# Tuning an antibody against a CoA-binding domain, mutation by mutation

The target is a CoA-binding domain-containing protein, and the sequence used here may be just one domain of it. The site spans loops and helices, with a stretch rich in charged and polar side chains next to a more hydrophobic patch of valine and proline.

Target sequence: MQDLINEFISQKRFAIVGATDDPQKYGNEIFKNLRSRGYEVYPVNPRLKELEGSKCYPTLSDIPVKVDVVDIVVPPTVAEEVVKEAKRLGLECIWLQPGAESEAIVSFCQENGMKVVYNVCVMMN

The binder is an antibody Fv, made of heavy and light variable domains: VH: DVKLQESGGGLVQPGGSLKLSCAASGFTLKKDQMSWVRQTPEKRLEWVAYINGVGGESYYPDTVKGRFTISRDNAKNTLYLQMNSLKEDTAMYYCARVVFFKADDPSMDVWGAGTTVTVSS VL: DIQMTQSPSSLSASLGGKVTITCKASQDIYGYLAWYQHKPGKGPRLLIHYASTLQPGIPSRFSGSGSGRDYSFSISNLEPEDIATYYCLQQEYRETFGGGTKLEIK

Structure prediction before any mutation:
Amino acid sequence: MQDLINEFISQKRFAIVGATDDPQKYGNEIFKNLRSRGYEVYPVNPRLKELEGSKCYPTLSDIPVKVDVVDIVVPPTVAEEVVKEAKRLGLECIWLQPGAESEAIVSFCQENGMKVVYNVCVMMN
Amino acid sequence: DVKLQESGGGLVQPGGSLKLSCAASGFTLKKDQMSWVRQTPEKRLEWVAYINGVGGESYYPDTVKGRFTISRDNAKNTLYLQMNSLKEDTAMYYCARVVFFKADDPSMDVWGAGTTVTVSS
Amino acid sequence: DIQMTQSPSSLSASLGGKVTITCKASQDIYGYLAWYQHKPGKGPRLLIHYASTLQPGIPSRFSGSGSGRDYSFSISNLEPEDIATYYCLQQEYRETFGGGTKLEIK
């Protein structure tokens, strides 16, 4: 797992699925943390047009560039659909924040050749 | 083990000020997300202040924004609520620790017993 | 804002019985719903988070279920200690509480 973590954090472009302007939510803190560390951050949230000066995208498909890492901070039922979308888009690096994972999601990623980091917080790495 | 204890409530006139304290024991307050929630005389629960863990940023609903200030003193392991320009703010005030369960699931797992603020003319 | 409609506002039940309380959200909250017990003179107590996950130390006669906008909370085998007011809380977006349900034992 640590080798994958090191590979992911060395990348440049992160999509944050579940980014939000609600400061009581972890997706807000993750967005701010990654942006402050110099990453190109692409927030994904169907309820928002903008997040702290950055354009917010309704879906992964709406992001105009190929991101390197998909960071997921939504419940497993939603995360399952997100990883299926990521596969369709050829996005191969999936980071599941603590509680976003399930055995089904992790197995889906592994069976489809997608790299998956789970049960660790991106902010602590 | 983990406890929160509010203090500093009392009777105050409209336009007055009051500072509530919330002493934490059994955990270190410094990096936890913390909230103030009040129960009105009508028994409604309302969030009134929130402070995040990492940056120490504070947030408020419009009803109290500009009048209330949440803060913490890490040396005393204590959370505060400064309340100014008091008006329709009579309530029992609780502090609570916010814990993130899986998948960005914030919940308030530890609450104090509350302190009463009464605003009367 | 997400409005939470909690029903009923009060109810009476017999010892050993079962009660069910509902909360309906004005939009999908994706299971981000908690249930709290509140007794006079004490702080609220977290019973259930994420719709159905029971907190450690909470008796299994408490349960929660639901998805989307519609959530239920039940207490079976009612005991005198269950006399309280119960609140749901959504924490999907800018948390809001339900109006509360006062439970009495007759």

Residues are numbered sequentially along each chain, not by an antibody convention. The structures and outcomes here are computed rather than measured, so read every effect on binding as a prediction. Each variant is made from the best design so far, called the baseline, and compared with it.

## Heavy Lys102Glu + heavy Ala103Tyr + light Tyr32Asn

Is binding better after heavy Lys102Glu + heavy Ala103Tyr + light Tyr32Asn, or not?

Prediction: Not. It's far worse.

In the baseline, heavy Lys102 in CDR-H3 only grazes target Gly99, while heavy Ala103 nestles against target Val74, Gly99 and Ala100. Light Tyr32 in CDR-L1 rests on target Pro75. The variant cannot be placed reliably on the target, so its new contacts are unknown. Tyrosine may be too bulky for the alanine's space, but the charge reversal or the loss of the light-chain ring could also be responsible.

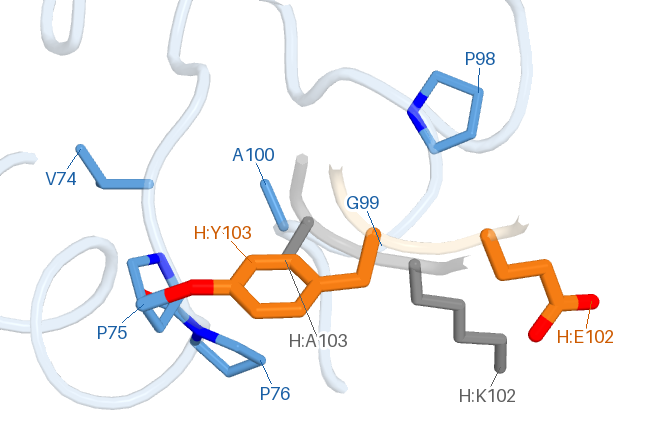
Heavy Ala103Tyr and Lys102Glu near target Val74, Pro75, Gly99 and Ala100, with old side chains in gray, new ones in orange and target residues in blue. The close-ups each come from a single predicted structure, whose polar contacts are dashed; the text follows the consensus of the predictions, so the two can differ.

## Heavy Tyr59Lys

In which direction does heavy Tyr59Lys push binding?

Prediction: Sharply downward.

Heavy Tyr59, in CDR-H2, lies against target Pro23 and hydrogen-bonds to target Lys32. With lysine there, no dependable bound arrangement emerges. One plausible reason is that a flat packing surface gives way to a flexible chain, which also brings a positive charge near the target's own lysine.

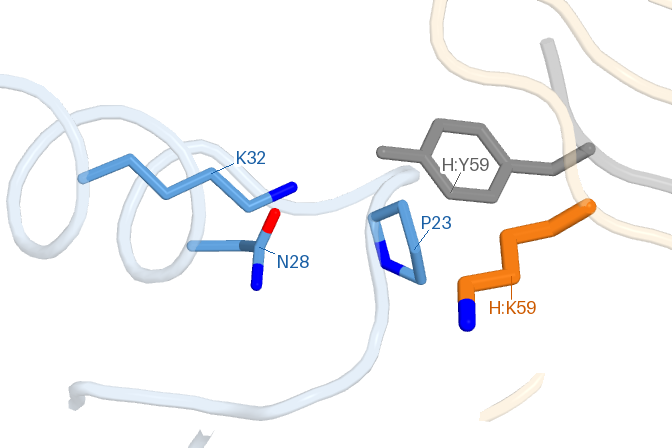
Heavy Tyr59Lys beside target Pro23, Asn28 and Lys32.

## Heavy Tyr59Thr

Assuming the heavy Tyr59Thr variant were built, would it beat the baseline at binding the target?

Prediction: Probably not; they'd be about even.

Threonine keeps the contact with target Pro23 but gives up the hydrogen bond to target Lys32. That suggests the bond is dispensable, and that a compact, neutral side chain can supply enough packing. With no gain, the baseline keeps its tyrosine.

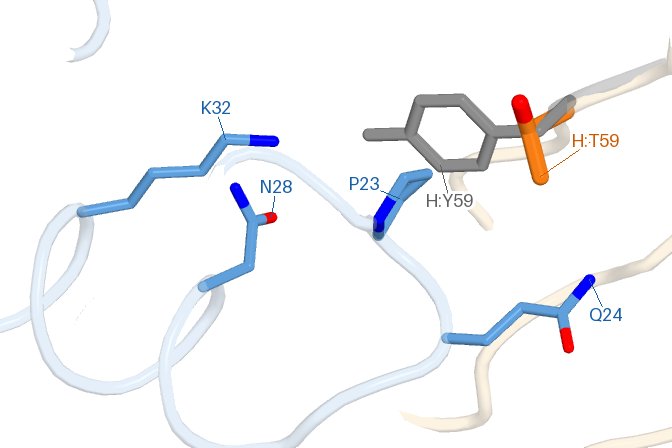
Heavy Tyr59Thr with target Pro23, Gln24, Asn28 and Lys32.

## Heavy Tyr59Val + Ala103Glu + Asp104Glu

Does binding improve with heavy Tyr59Val + Ala103Glu + Asp104Glu, or not?

Prediction: It does not. It's much worse.

Alongside heavy positions 59 and 103, this variant alters a well-connected CDR-H3 residue. Heavy Asp104 sits against target Lys25, Tyr26 and Val73, makes a backbone hydrogen bond with Lys25, and bonds to the backbone of target Tyr26 and Gly27.

The variant's placement is too uncertain to interpret. Glutamate's extra carbon could spoil those bonds, and a charge at heavy 103 may sit badly in nonpolar surroundings, but no mutation is isolated here.

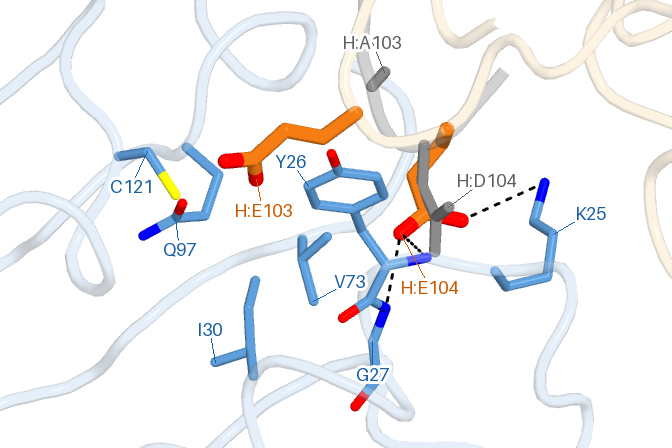
Heavy Asp104Glu and Ala103Glu near target Lys25, Tyr26, Gly27 and Val73.

## Light Tyr93Trp

Which way does light Tyr93Trp move binding?

Prediction: Downward, by a long way.

Light Tyr93 in CDR-L3 lies along target Asp21 and Asp22 and hydrogen-bonds to Asp21. Tryptophan retains only the packing against Asp22. An aromatic ring alone seems insufficient: tyrosine's hydroxyl is a good donor for an acidic loop, and the larger indole holds its own donor in a different place.

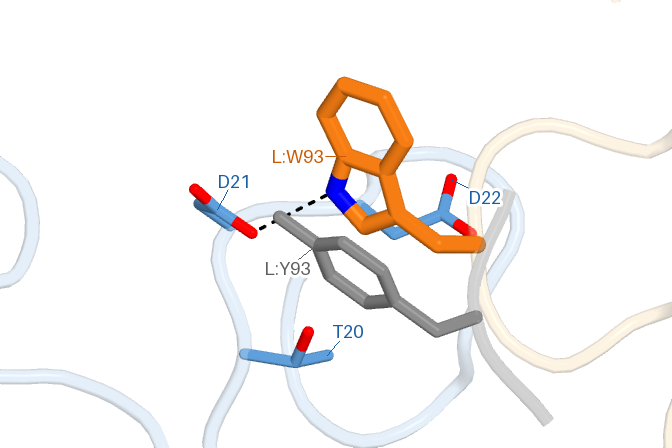
Light Tyr93Trp beside target Thr20, Asp21 and Asp22.

## Heavy Pro106Arg + light Tyr32Phe + light Tyr50His

Would an antibody carrying heavy Pro106Arg + light Tyr32Phe + light Tyr50His outdo the baseline?

Prediction: Probably not; it would fall far short.

Heavy Pro106 in CDR-H3 leans on target Lys25, while light Tyr32 and light Tyr50, the latter in CDR-L2, both meet target Pro75. The variant yields no trustworthy complex. Arginine might loosen the loop and repel the lysine, and the ring swaps might disturb the fit around Pro75. These effects cannot be separated.

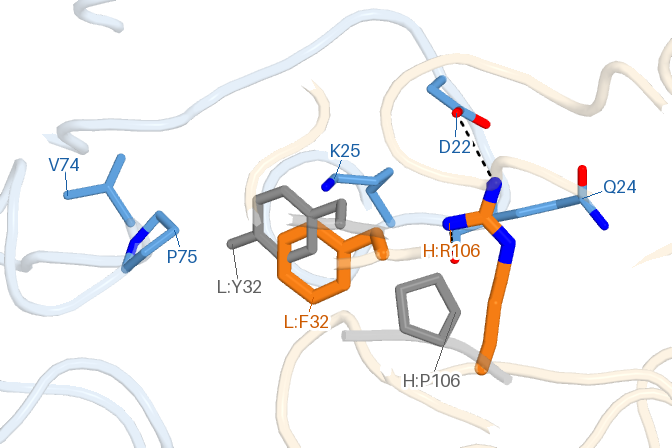
Heavy Pro106Arg and light Tyr32Phe with target Gln24, Lys25, Val74 and Pro75.

## Light Tyr93Met

Is binding better after light Tyr93Met, or not?

Prediction: No, it's worse.

Methionine merely brushes target Asp22, and tyrosine's hydrogen bond and packing with target Asp21 disappear. A flexible, nonpolar side chain with no donor appears to have little to offer these aspartates.

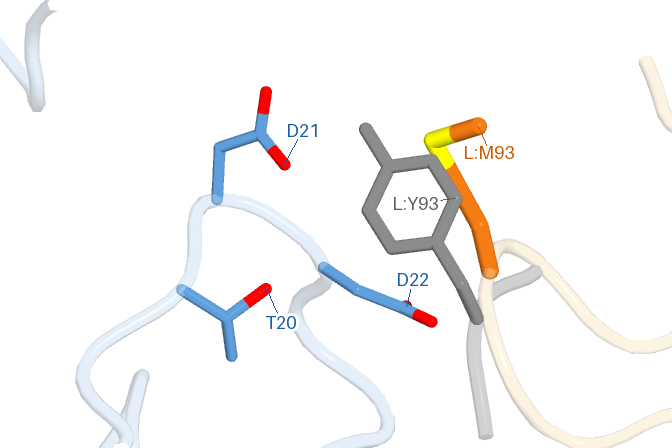
Light Tyr93Met near target Thr20, Asp21 and Asp22.

## Heavy Tyr59Met

In which direction does heavy Tyr59Met take binding?

Prediction: Steeply downward.

The model leaves it unclear how this variant sits, and so what replaces tyrosine's contacts with target Pro23 and Lys32. Methionine is neutral, so charge repulsion cannot be the whole story at this position. Since threonine is tolerated, the trouble that methionine shares with lysine may be a long, flexible chain.

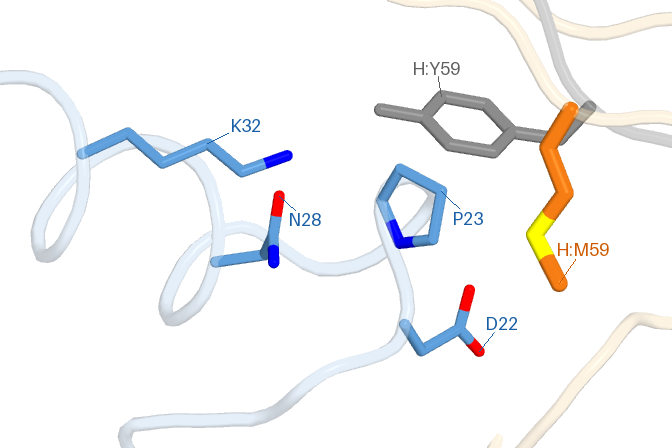
Heavy Tyr59Met with target Asp22, Pro23, Asn28 and Lys32.

## Heavy Phe100Trp + heavy Pro106Phe + light Tyr93Asn

If heavy Phe100Trp + heavy Pro106Phe + light Tyr93Asn were built, would it bind better than the baseline?

Prediction: Probably not; it would fall short.

Heavy Phe100 in CDR-H3 presses against target Lys25 and Tyr26, whereas tryptophan scarcely reaches Tyr26. At heavy 106, the contact moves from target Lys25 to Gln24. Light Asn93 loses the bond to target Asp21 and only skims target Thr20, Asp22 and Arg47.

The whole antibody also shifts. Heavy Asp104 trades its backbone hydrogen bond with target Lys25 for a salt bridge, and light Tyr30 picks up target Pro75 and Val78. Meanwhile, heavy Trp47 leaves target Gln24 and heavy Tyr59 loses its bond to target Lys32. The gains apparently fail to cover the losses.

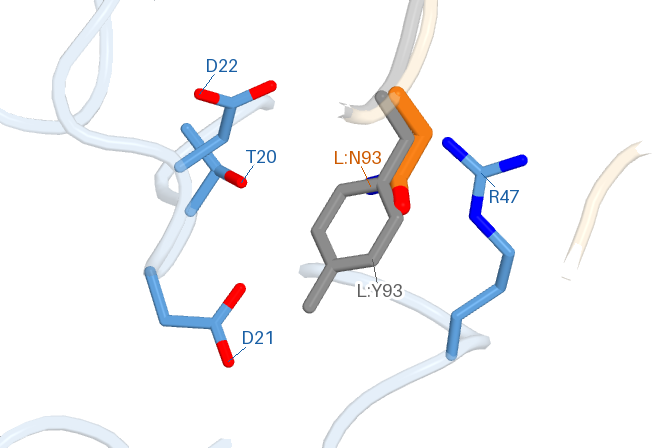
Light Tyr93Asn with target Thr20, Asp21, Asp22 and Arg47.

## Light Tyr32Asn

Is binding any better with light Tyr32Asn on its own?

Prediction: No. It's far worse.

Aromatic faces pair well with proline rings, and a small, polar asparagine probably cannot replace tyrosine against target Pro75, though there is no reliable complex to confirm this. The mutation could account for the first variant's result by itself, which leaves that variant's heavy-chain mutations unjudged.

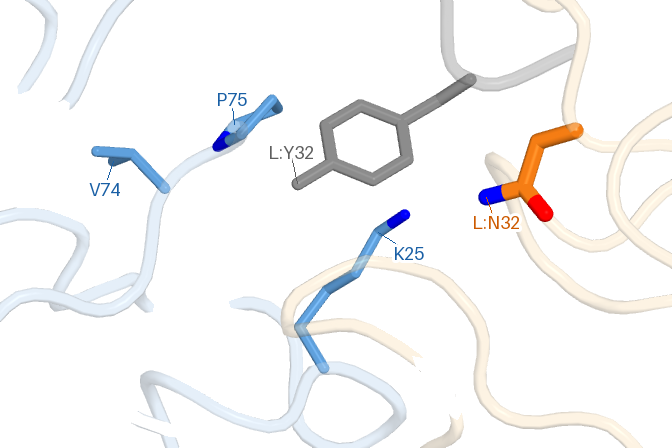
Light Tyr32Asn beside target Lys25, Val74 and Pro75.

## Heavy Asn52Gln

In which direction does heavy Asn52Gln push binding?

Prediction: Upward.

Heavy Asn52 in CDR-H2 has no lasting contact with the target. Glutamine hydrogen-bonds to target Asn28 and the backbone of target Pro23, and lies against target Glu29. One extra carbon seems to bring the same amide group within reach of polar partners.

Elsewhere, the heavy Gly53 backbone gains a bond to target Glu29, heavy Val54 meets target Met123, and heavy Phe100 adds target Gln24. Heavy Asp104 loses its packing with target Lys25 and Tyr26 and its bond to the Tyr26 backbone. On balance the exchange is favorable, and this variant becomes the baseline.

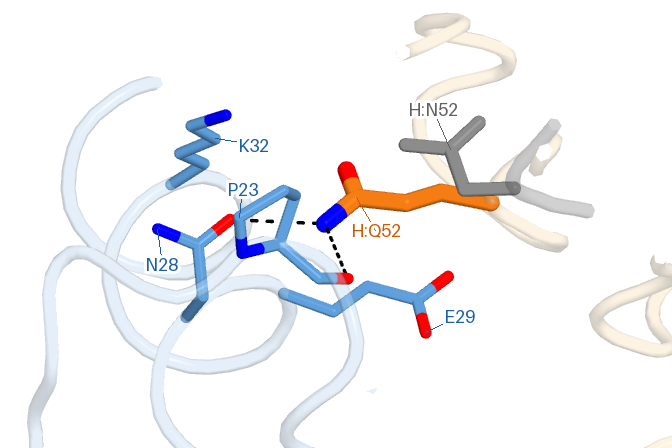
Heavy Asn52Gln among target Pro23, Asn28, Glu29 and Lys32.

## Light Arg94Ile

Would a light Arg94Ile variant beat the new baseline at binding?

Prediction: Probably not; the two would be roughly level.

Light Arg94 in CDR-L3 bonds to target Asp22 through its backbone, and isoleucine does the same. Isoleucine adds some packing against Asp22, and heavy Val54 reaches target Met124, but neither brings a clear benefit. The backbone may matter more than the side chain here. Arginine stays.

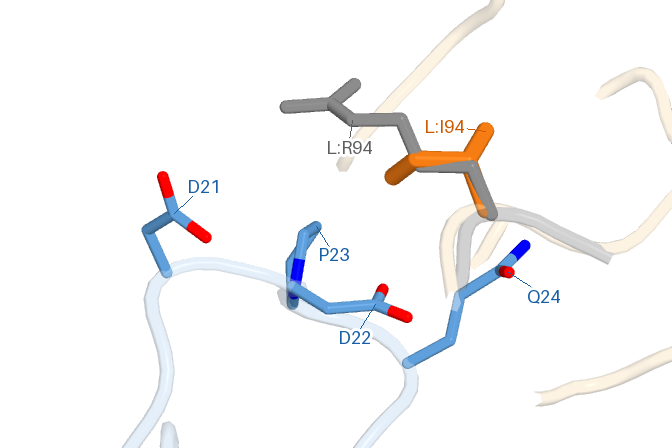
Light Arg94Ile alongside target Asp21, Asp22, Pro23 and Gln24.

## Heavy Lys102Tyr

Is binding better after heavy Lys102Tyr, or not?

Prediction: Better, yes.

In the current baseline, heavy Lys102 makes only glancing contact with target Val74, Pro75 and Gly99. Tyrosine settles against target Pro75 and Pro76, and its broad ring probably suits this uncharged surface better than a mobile, charged chain does. Heavy Val54 also gains target Met124, while heavy Asp104 exchanges packing at target Pro75 for Val73. Heavy Tyr102 joins Gln52 in the baseline.

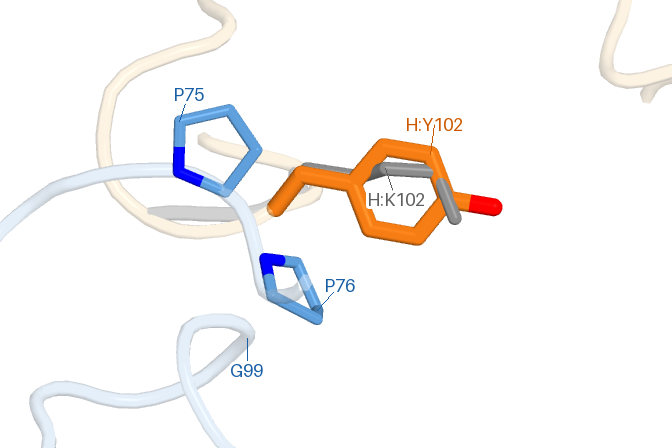
Heavy Lys102Tyr near target Pro75, Pro76 and Gly99.

## Heavy Val54Phe + light Gln91Ser + light Glu92Asp

Which way does binding go with heavy Val54Phe + light Gln91Ser + light Glu92Asp?

Prediction: Upward.

Heavy Phe54 in CDR-H2 keeps valine's backbone bond to target Glu29 and its contacts with target Met123 and Met124, and now packs against Glu29 as well. In CDR-L3, light Ser91 preserves the backbone bond to target Lys25, and light Asp92 preserves the salt bridge with target Arg47.

A larger hydrophobic surface beside the methionines is an appealing explanation, but the shorter light-chain residues could contribute too. All three mutations enter the baseline.

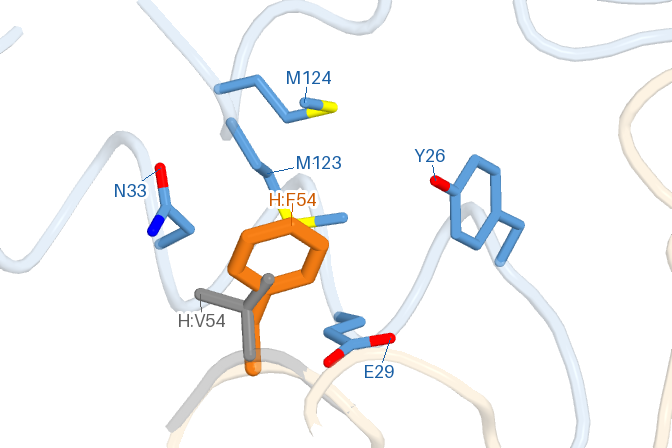
Heavy Val54Phe with target Tyr26, Glu29, Met123 and Met124.

## Heavy Phe54Val + heavy Ser107Val + light Asp92Glu

Assuming heavy Phe54Val + heavy Ser107Val + light Asp92Glu were built, would it beat the baseline?

Prediction: Probably not; it would bind less well.

Restoring heavy Val54 removes the packing against target Glu29. Restoring light Glu92 keeps the salt bridge with target Arg47 and adds a backbone bond to target Lys25. Heavy 107, in CDR-H3, makes no persistent target contact as either serine or valine.

Farther away, heavy Trp47 loses target Gln24 and light Tyr50 loses target Pro75. The result fits a useful role for heavy Phe54, but an indirect effect from either other mutation remains possible. The baseline stands.

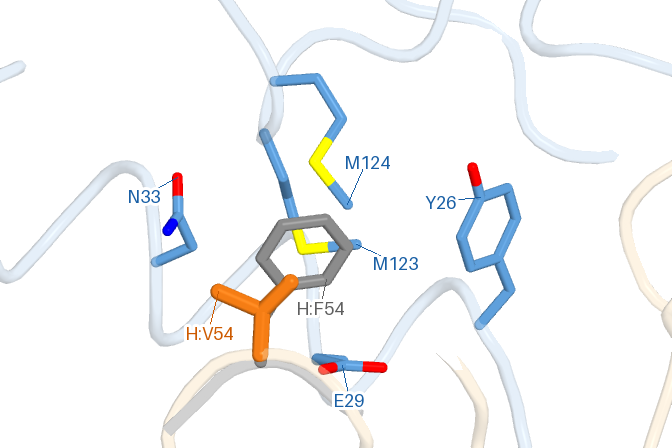
Heavy Phe54Val near target Tyr26, Glu29, Met123 and Met124.

## The final design

The best design carries heavy Asn52Gln + Val54Phe + Lys102Tyr and light Gln91Ser + Glu92Asp. It is predicted to bind far better than the starting antibody, and its interface is modeled with confidence.

Final sequence: VH: DVKLQESGGGLVQPGGSLKLSCAASGFTLKKDQMSWVRQTPEKRLEWVAYIQGFGGESYYPDTVKGRFTISRDNAKNTLYLQMNSLKEDTAMYYCARVVFFYADDPSMDVWGAGTTVTVSS VL: DIQMTQSPSSLSASLGGKVTITCKASQDIYGYLAWYQHKPGKGPRLLIHYASTLQPGIPSRFSGSGSGRDYSFSISNLEPEDIATYYCLQSDYRETFGGGTKLEIK

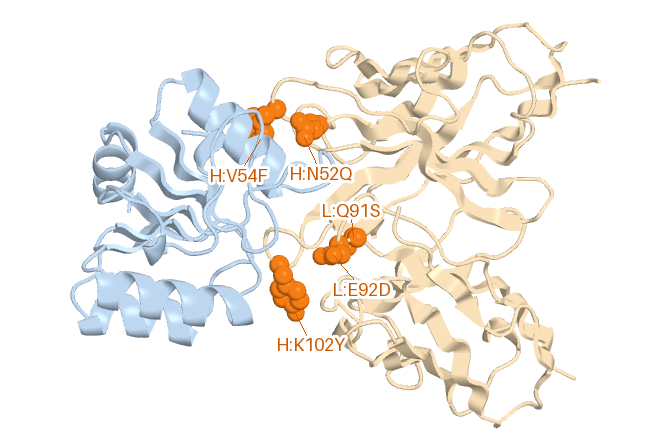
The whole final complex, with the target in pale blue, the antibody in pale orange and the side chains that differ from the start as orange spheres.

## What this target wants from a binder

Around target Pro75 and Pro76, the predictions favor aromatic faces: tyrosine at light 32, light 50 and heavy 102. Beside them, the small heavy Ala103 fits against target Val73, Val74 and Ala100, although it is never mutated alone.

Along the polar stretch from target Asp21 to Lys32, they favor hydrogen-bonding groups with suitable reach, especially tyrosine at light 93 and glutamine at heavy 52. Heavy Phe100 and Pro106 supply packing around target Lys25, while heavy Asp104 and light positions 91 and 94 contribute backbone bonds.

The favored design also places a large hydrophobic residue at heavy 54, against target Met123 and Met124, though the evidence comes only from combined mutations. It pairs acids with the target's bases, light Asp92 with target Arg47 and heavy Glu57 with target Lys32.

The predictions argue against asparagine at light 32, tryptophan or methionine at light 93, and lysine or methionine at heavy 59, where tyrosine or threonine serves. Overall, they favor keeping the established aromatic contacts and giving residues that hardly engage the target the length or shape to reach it.